# Editing a minibinder against HPr

The target is the bacterial phosphocarrier protein HPr.

Target sequence: MEQRAVNSSALVQEFVVANRLGIHARVAAQIARVACRFESEVLMTKCGITVNGKSILDLMTLICPYGSKVHVSAKGSDAAEALNELAALFQTKFGEP

Starting binder: EIPFEELSLEERKRVIFRRIIASMKSDVREYKREIAEIEDPEEREEEYEFYRQFLLDLLSEGKDFHEGNEEIREILAELERR

In silico complex, binder last:
Amino acid sequence: MEQRAVNSSALVQEFVVANRLGIHARVAAQIARVACRFESEVLMTKCGITVNGKSILDLMTLICPYGSKVHVSAKGSDAAEALNELAALFQTKFGEP
Amino acid sequence: EIPFEELSLEERKRVIFRRIIASMKSDVREYKREIAEIEDPEEREEEYEFYRQFLLDLLSEGKDFHEGNEEIREILAELERR
């Protein structure tokens, strides 16, 4: 893994929004709630715009319909765990079709 | 009229905030009915708590806007009414 040394490197992972409705309010709330369980800073980036992954309103400003590619970064002592749990949300399509 | 994409981040958040409140106000009774139809009591309680916490999170995020707070509290009261 190409990370800067020692404990607090940012980790970044790309996800695809695979649920039909995209990141609407319920989905944004699920993402923010999971992210808020971790001490790490969590940011989401789409098309060069980066927002706070712990904020419902911030997440919704990205406008992420079905098929969107987003990058989620986490920085902090629990960053890997944060990304693993967020990956599970994306992989299960937030519990939606 | 300014397109959403040309709004500042703060203005975009305010537009979204208002849209969410309007949608929740329109739909809260349907959400209550859907929750009541969940057969598993633990799943039913989890879904209820999800919406309740969602409204509380909106209340917190909308604090800087000074608008919509009364409407969120009205929606919460409707959700909690038995």
């Amino acid at each position: 893994m190409e990370q800067r040394a020692v404990n607090s490197s940012a980790l970044v992972q790309e996800f695809v929004v695979a649920n039909r409705l995209g990141i609407h309010a319920r989905v944004a709330a699920q993402i923010a709630r999971v992210a808020c369980r971790f001490e790490s800073e969590v940011l989401m980036t789409k098309c060069g715009i980066t927002v706070n992954g712990k904020s419902i309103l911030d997440l919704m400003t990205l406008i992420c319909p079905y098929g969107s590619k987003v990058h989620v970064s986490a920085k902090g002592s629990d960053a890997a765990e944060a990304l693993n749990e967020l990956a599970a949300l994306f992989q299960t399509k937030f519990g939606e079709p | 009229e300014i397109p959403f994409e040309e709004l500042s981040l703060e203005e975009r958040k305010r537009v979204i905030f208002r849209r969410i409140i309007a949608s929740m106000k329109s739909d809260v009774r349907e959400y209550k009915r859907e929750i009541a139809e969940i057969e598993d009591p633990e799943e039913r309680e989890e879904e209820y708590e999800f919406y309740r916490q969602f409204l509380l999170d909106l209340l917190s995020e909308g604090k800087d806007f000074h608008e919509g707070n009364e409407e969120i509290r009205e929606i919460l009261a409707e959700l909690e009414r038995r």

Every structure and binding effect here is computed rather than measured.

## Round 1: L9->G/K13->I/I16->V

For this variant, predicted affinity falls far below that of the starting design, which remains the baseline. Originally, the binder's L9 touches target T61, its I16 rests on target M60 and T61, and its K13 forms a salt bridge with target D58. The variant cannot be placed reliably. Losing both nonpolar bulk and a charge from helix 1 is a plausible cause.

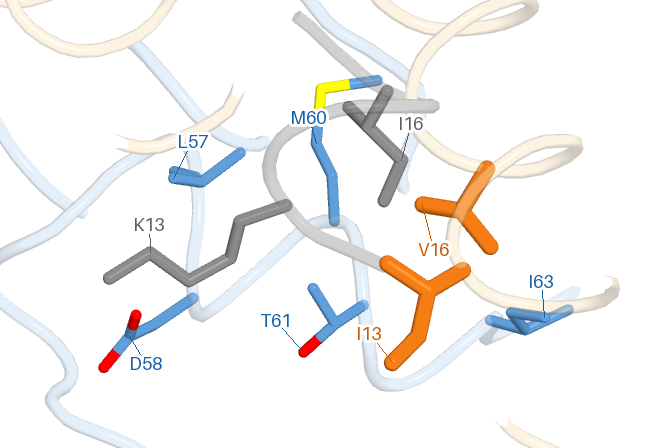
I16->V and K13->I near target L57, D58, M60 and T61, with old side chains gray, new ones orange and target residues blue. Each close-up shows one of several predicted models, with close polar atoms joined by dashes; a bond that most other predictions lack is treated as absent in the text.

## Round 2: K13->S/F54->D

Here K13->S/F54->D is evaluated, and the result is a far looser predicted binder, with no dependable pose. Serine gives up the bridge to target D58, while aspartate puts a charge where F54 covered target A25, A29 and I56. Burying charge on a nonpolar patch is usually costly, but either edit could be responsible.

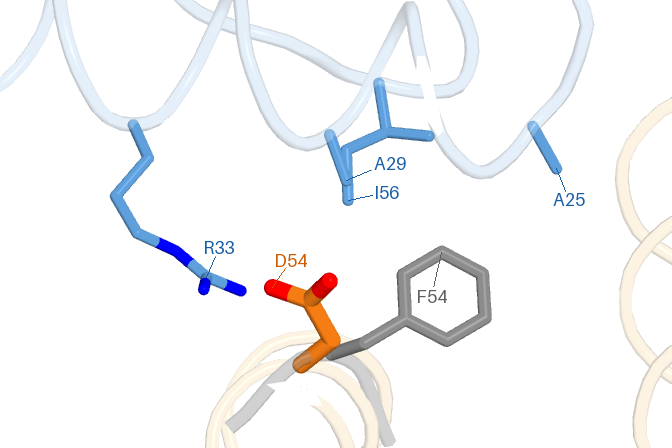
F54->D laid onto the earlier pose, near target A25, A29 and I56.

## Round 3: D57->W/E61->F

Carrying D57->W/E61->F, the binder is severely impaired in predicted binding, and its placement is uncertain. In the baseline, binder D57 pairs with target R33, and binder E61 hydrogen-bonds to target S55 and the backbone of target I56 and L57. Aromatic rings probably cannot replace those carboxylates.

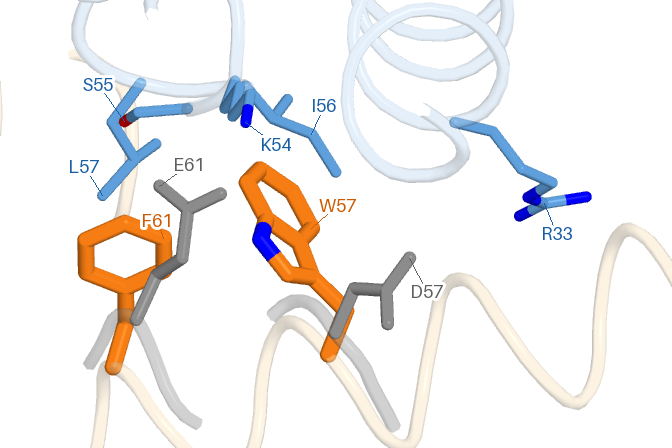
E61->F and D57->W laid onto the earlier pose, near target R33, S55, I56 and L57.

## Round 4: L9->N/I20->F/E61->Q

With these three edits, computed affinity drops sharply, and no trustworthy pose emerges. Asparagine makes the contact with target T61 polar, phenylalanine may crowd target A25 and M60, and glutamine keeps E61's shape without its charge. Their effects cannot be separated.

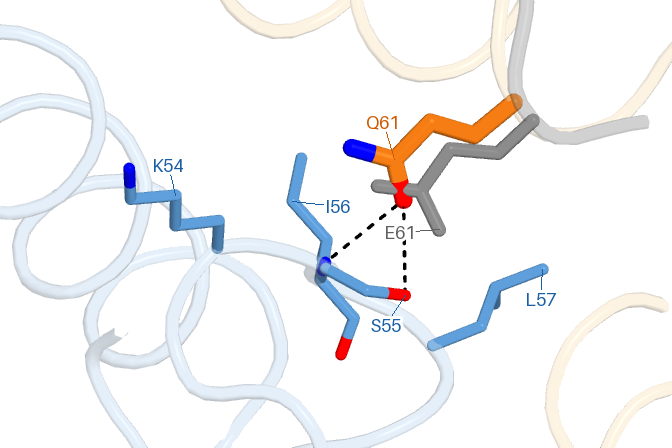
E61->Q beside target S55, I56 and L57.

## Round 5: K13->L

K13->L is tested alone and gives a much looser predicted binder, again without a reliable pose. Leucine could plausibly mimic lysine's nonpolar contact with target L57, but it cannot pair with target D58. This suggests that the positive charge matters.

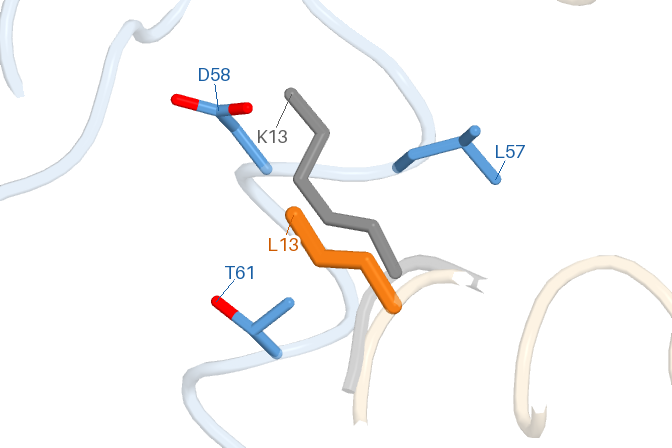
K13->L laid onto the earlier pose, near target L57, D58 and T61.

## Round 6: F4->Y/E47->S/E61->H

Bearing these edits, the binder is weaker than the baseline in modelled binding. Its Y4 adds a hydrogen bond to the backbone of target T61, and its S47 trades a salt bridge with target R26 for a hydrogen bond to target R33. Its H61 touches target L57 but loses glutamate's hydrogen bonds, and the pose shifts. The new bonds apparently do not compensate.

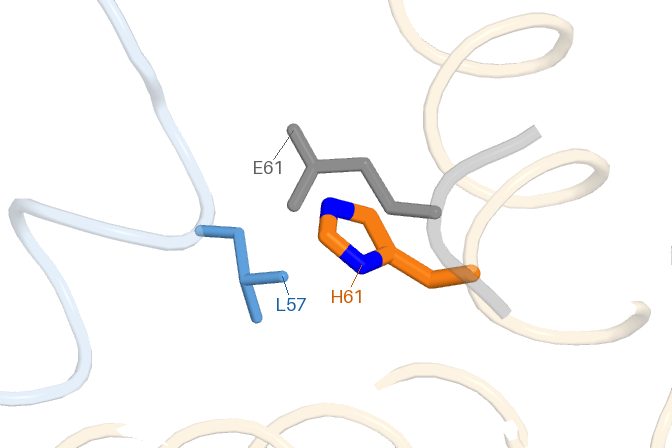
E61->H near target L57, with the old binder laid onto the new pose.

## Round 7: R12->K

For the R12->K variant, predicted affinity improves, making it the new baseline. Both side chains are positive and both lean on target T61, so the contacts do not explain the gain.

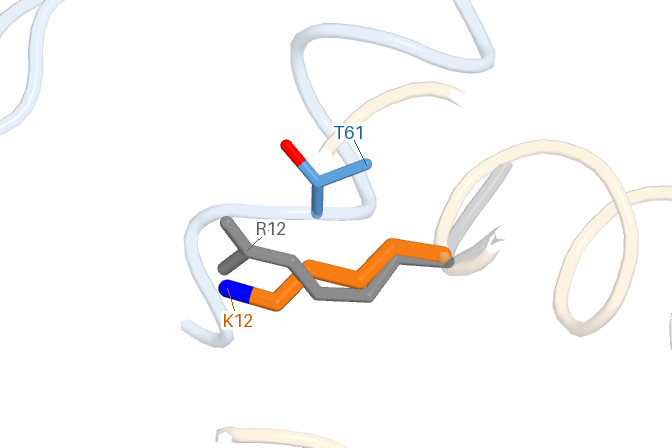
R12->K beside target T61.

## Round 8: I20->V

The edit under evaluation is I20->V, and the binder is predicted to be about as tight as the baseline, which stays. Here I20 touches target A25, while valine reaches both A25 and M60. A smaller branched side chain seems sufficient.

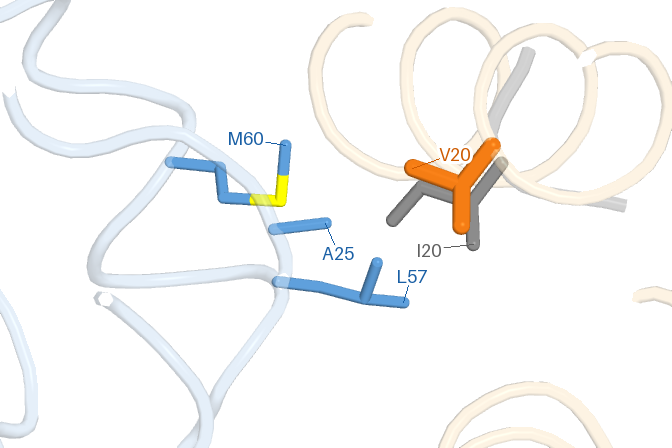
I20->V near target A25, L57 and M60.

## Round 9: F17->L/F54->M

Carrying F17->L/F54->M, the binder improves in predicted binding and becomes the baseline. Its L17 keeps the contact with target L57, while its M54 retains target A29 but lets go of A25 and I56. Binder L58 now settles against target I56 and L57. Replacing the rings may let the helices seat better, though neither edit can be credited alone.

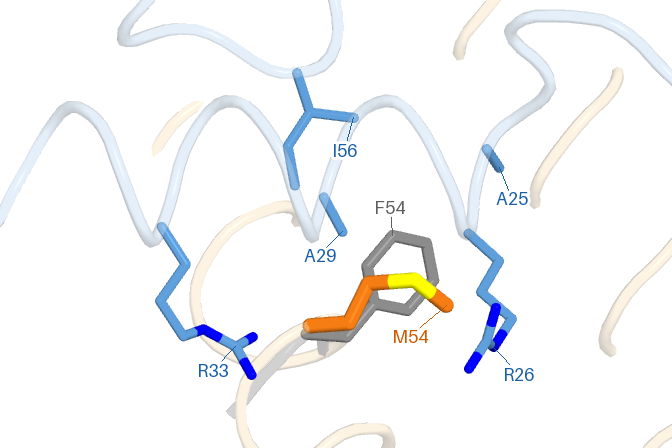
F54->M near target A25, A29 and I56.

## Round 10: L58->Y/F65->Y

For this pair, computed affinity declines, and the baseline stands. Binder Y58 still meets target I56 and L57 and adds a hydrogen bond to the backbone of target A25. Binder Y65, however, only grazes target L57, where F65 sat firmly. Larger, more polar side chains may fit this greasy patch less well.

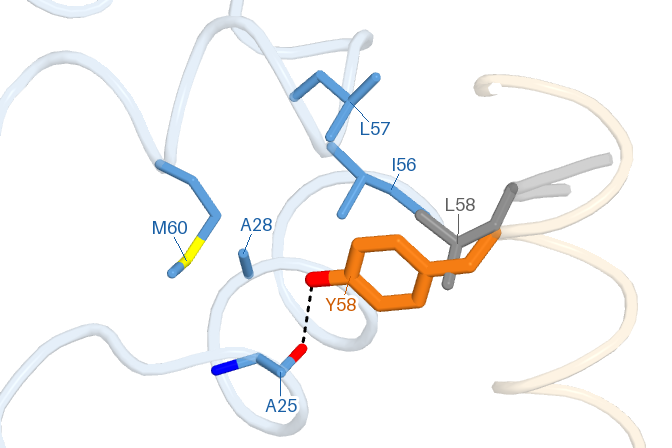
L58->Y among target A25, I56, L57 and M60.

## Round 11: L9->H/S23->Q

Testing L9->H/S23->Q gives a binder expected to be about as tight as the baseline, so neither edit is kept. Histidine holds the contact with target T61 and hydrogen-bonds to target D58, while binder position 23 makes no lasting contact either way. Elsewhere, binder M54 gains target A25 and binder L58 loses target L57, so the changes may cancel.

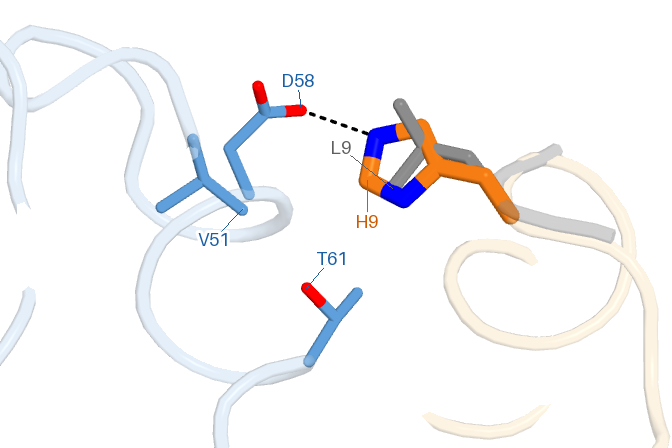
L9->H near target V51, D58 and T61.

## Round 12: Y51->S

With Y51->S, the binder is essentially unchanged in predicted binding, and the baseline keeps tyrosine. Both residues merely brush target R26, which probably explains why the ring is dispensable.

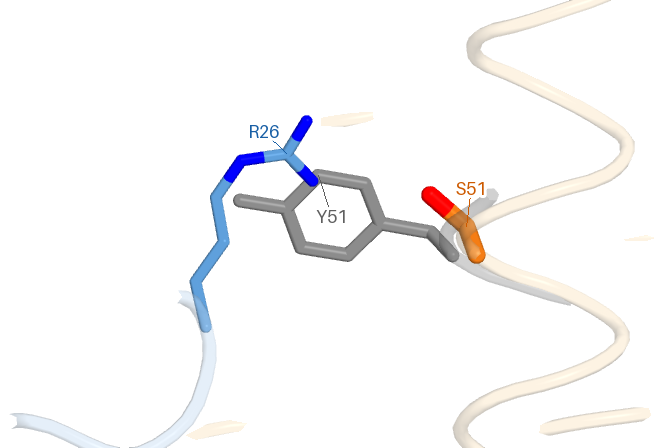
Y51->S beside target R26.

## Round 13: I16->T/I20->L

For the I16->T/I20->L variant, modelled affinity holds steady, and the edits are not carried forward. Threonine keeps target M60 but loses T61, leucine still meets target A25, and binder K13 gains packing against target D58. These similarly sized replacements appear tolerated.

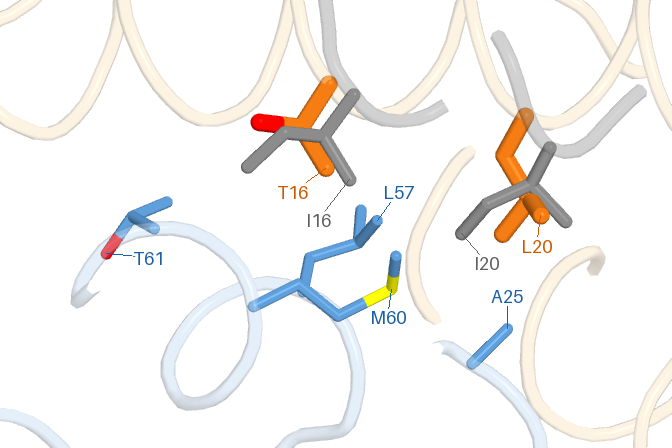
I16->T and I20->L near target A25, M60 and T61.

## Round 14: Y51->E/D57->K/E61->W

This trio yields a far looser predicted binder than the baseline. Binder E51 gains a salt bridge with target R26, and binder K57, like the aspartate in this baseline, makes only glancing contact. Tryptophan lies against target I56 and L57 without E61's hydrogen bonds. That loss is a likely cause, although lysine near target R33 may also hurt.

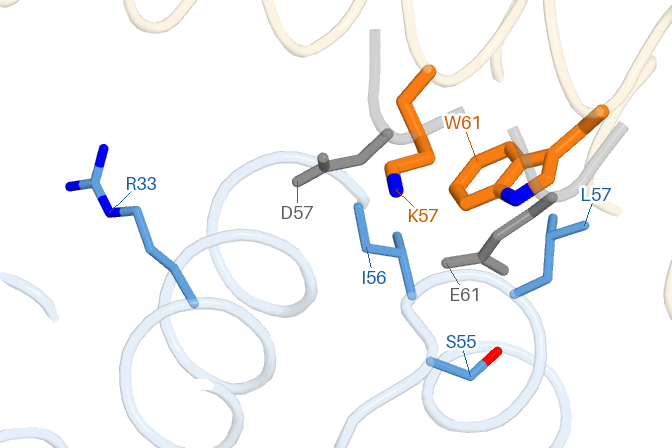
E61->W and D57->K near target R33, S55, I56 and L57.

## Round 15: F50->L/E61->T

Carrying F50->L/E61->T, the binder is greatly impaired in computed binding. Leucine preserves contact with target R26, A29 and Q30 but loses R33. Threonine touches only target L57 and makes none of glutamate's hydrogen bonds. Binder Q53, L58 and F65 also lose contacts, suggesting that helix 2 loosens more broadly.

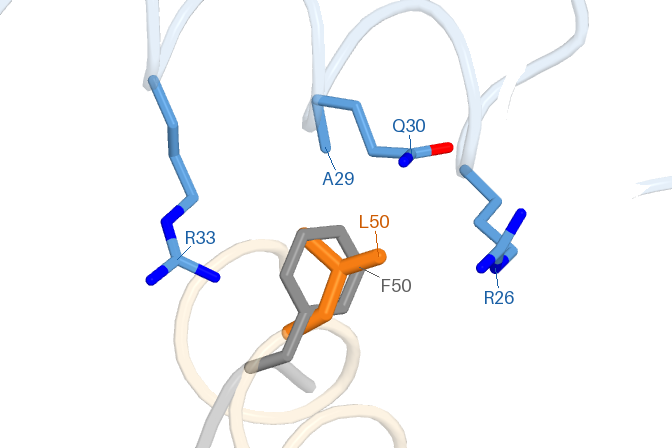
F50->L near target R26, A29, Q30 and R33.

## Round 16: I20->V/M24->E/Y31->K

For this variant, predicted affinity rises, and all three edits enter the baseline. Valine adds target M60 to its contact with A25, and binder M54 picks up target A25. Binder positions 24 and 31 have no persistent target contact before or after. Since I20->V alone was neutral on an earlier baseline, the contacts leave the source of the gain unclear.

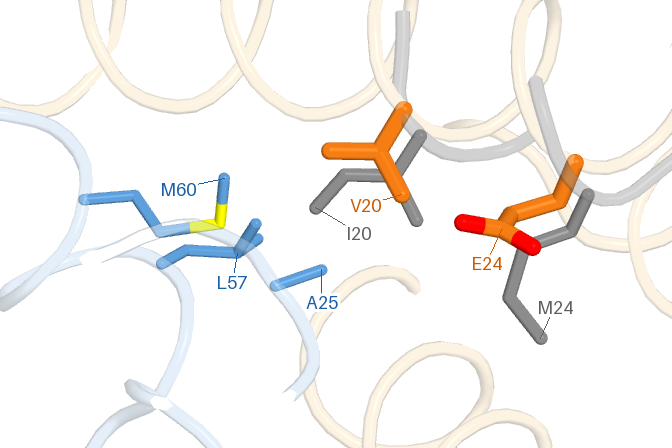
I20->V and M24->E, shown with target A25, L57 and M60.

## Round 17: E47->Y/E61->I

Here E47->Y/E61->I is evaluated, and the predicted binder is far looser, with no credible pose, so the baseline stays. Binder E47 has no stable target contact in this baseline. Suspicion therefore falls on isoleucine, whose side chain cannot hydrogen-bond to target S55 or the adjoining backbone.

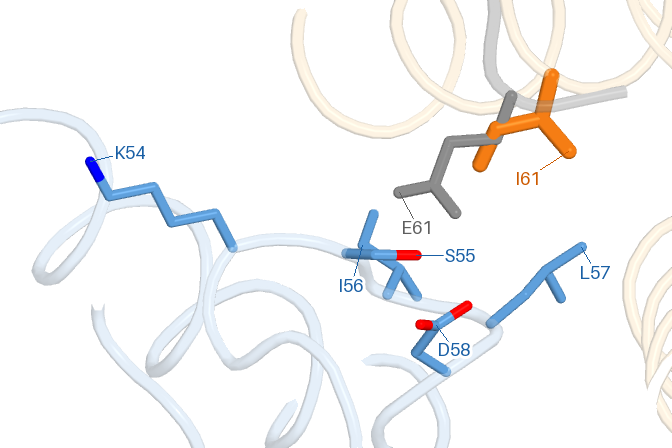
E61->I near target S55, I56 and L57.

## The final design and what HPr wants

The best design comes from round 16 and is predicted to bind far better than the start. It carries R12->K/F17->L/I20->V/M24->E/Y31->K/F54->M.

Final sequence: EIPFEELSLEEKKRVILRRVIASEKSDVREKKREIAEIEDPEEREEEYEFYRQMLLDLLSEGKDFHEGNEEIREILAELERR

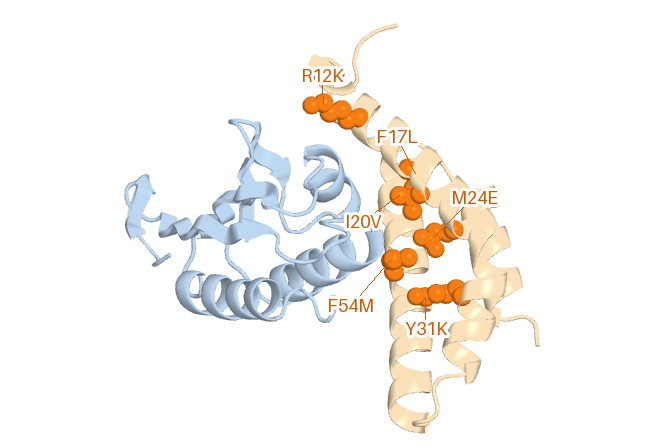
The final complex, with the target pale blue, the binder pale orange and side chains that differ from the start as orange spheres.

The predictions favor two charged anchors on the binder. K13 pairs with target D58, and replacing it with leucine alone is very damaging. E61 hydrogen-bonds to target S55 and the backbone of target I56 and L57, at the start of a helix, where a carboxylate is generally well suited. Every variant lacking E61 fares worse, although each also carries other edits.

Around these anchors, the predictions favor nonpolar side chains, mostly of moderate size. Binder L17, L58 and F65 cover target L57, binder I16 and V20 meet target M60, and binder M54 lies over target A25 and A29. Binder F50, Q53 and D57 engage target R33, with aspartate supplying the opposite charge. Lysine is preferred to arginine at binder position 12, while positions 9, 16, 20 and 51 allow some variation.

The changes to avoid are removing either anchor and, on evidence from combined edits only, putting a charge at binder position 54 or tyrosines at 58 and 65. An extra hydrogen bond or salt bridge elsewhere does not guarantee tighter predicted binding.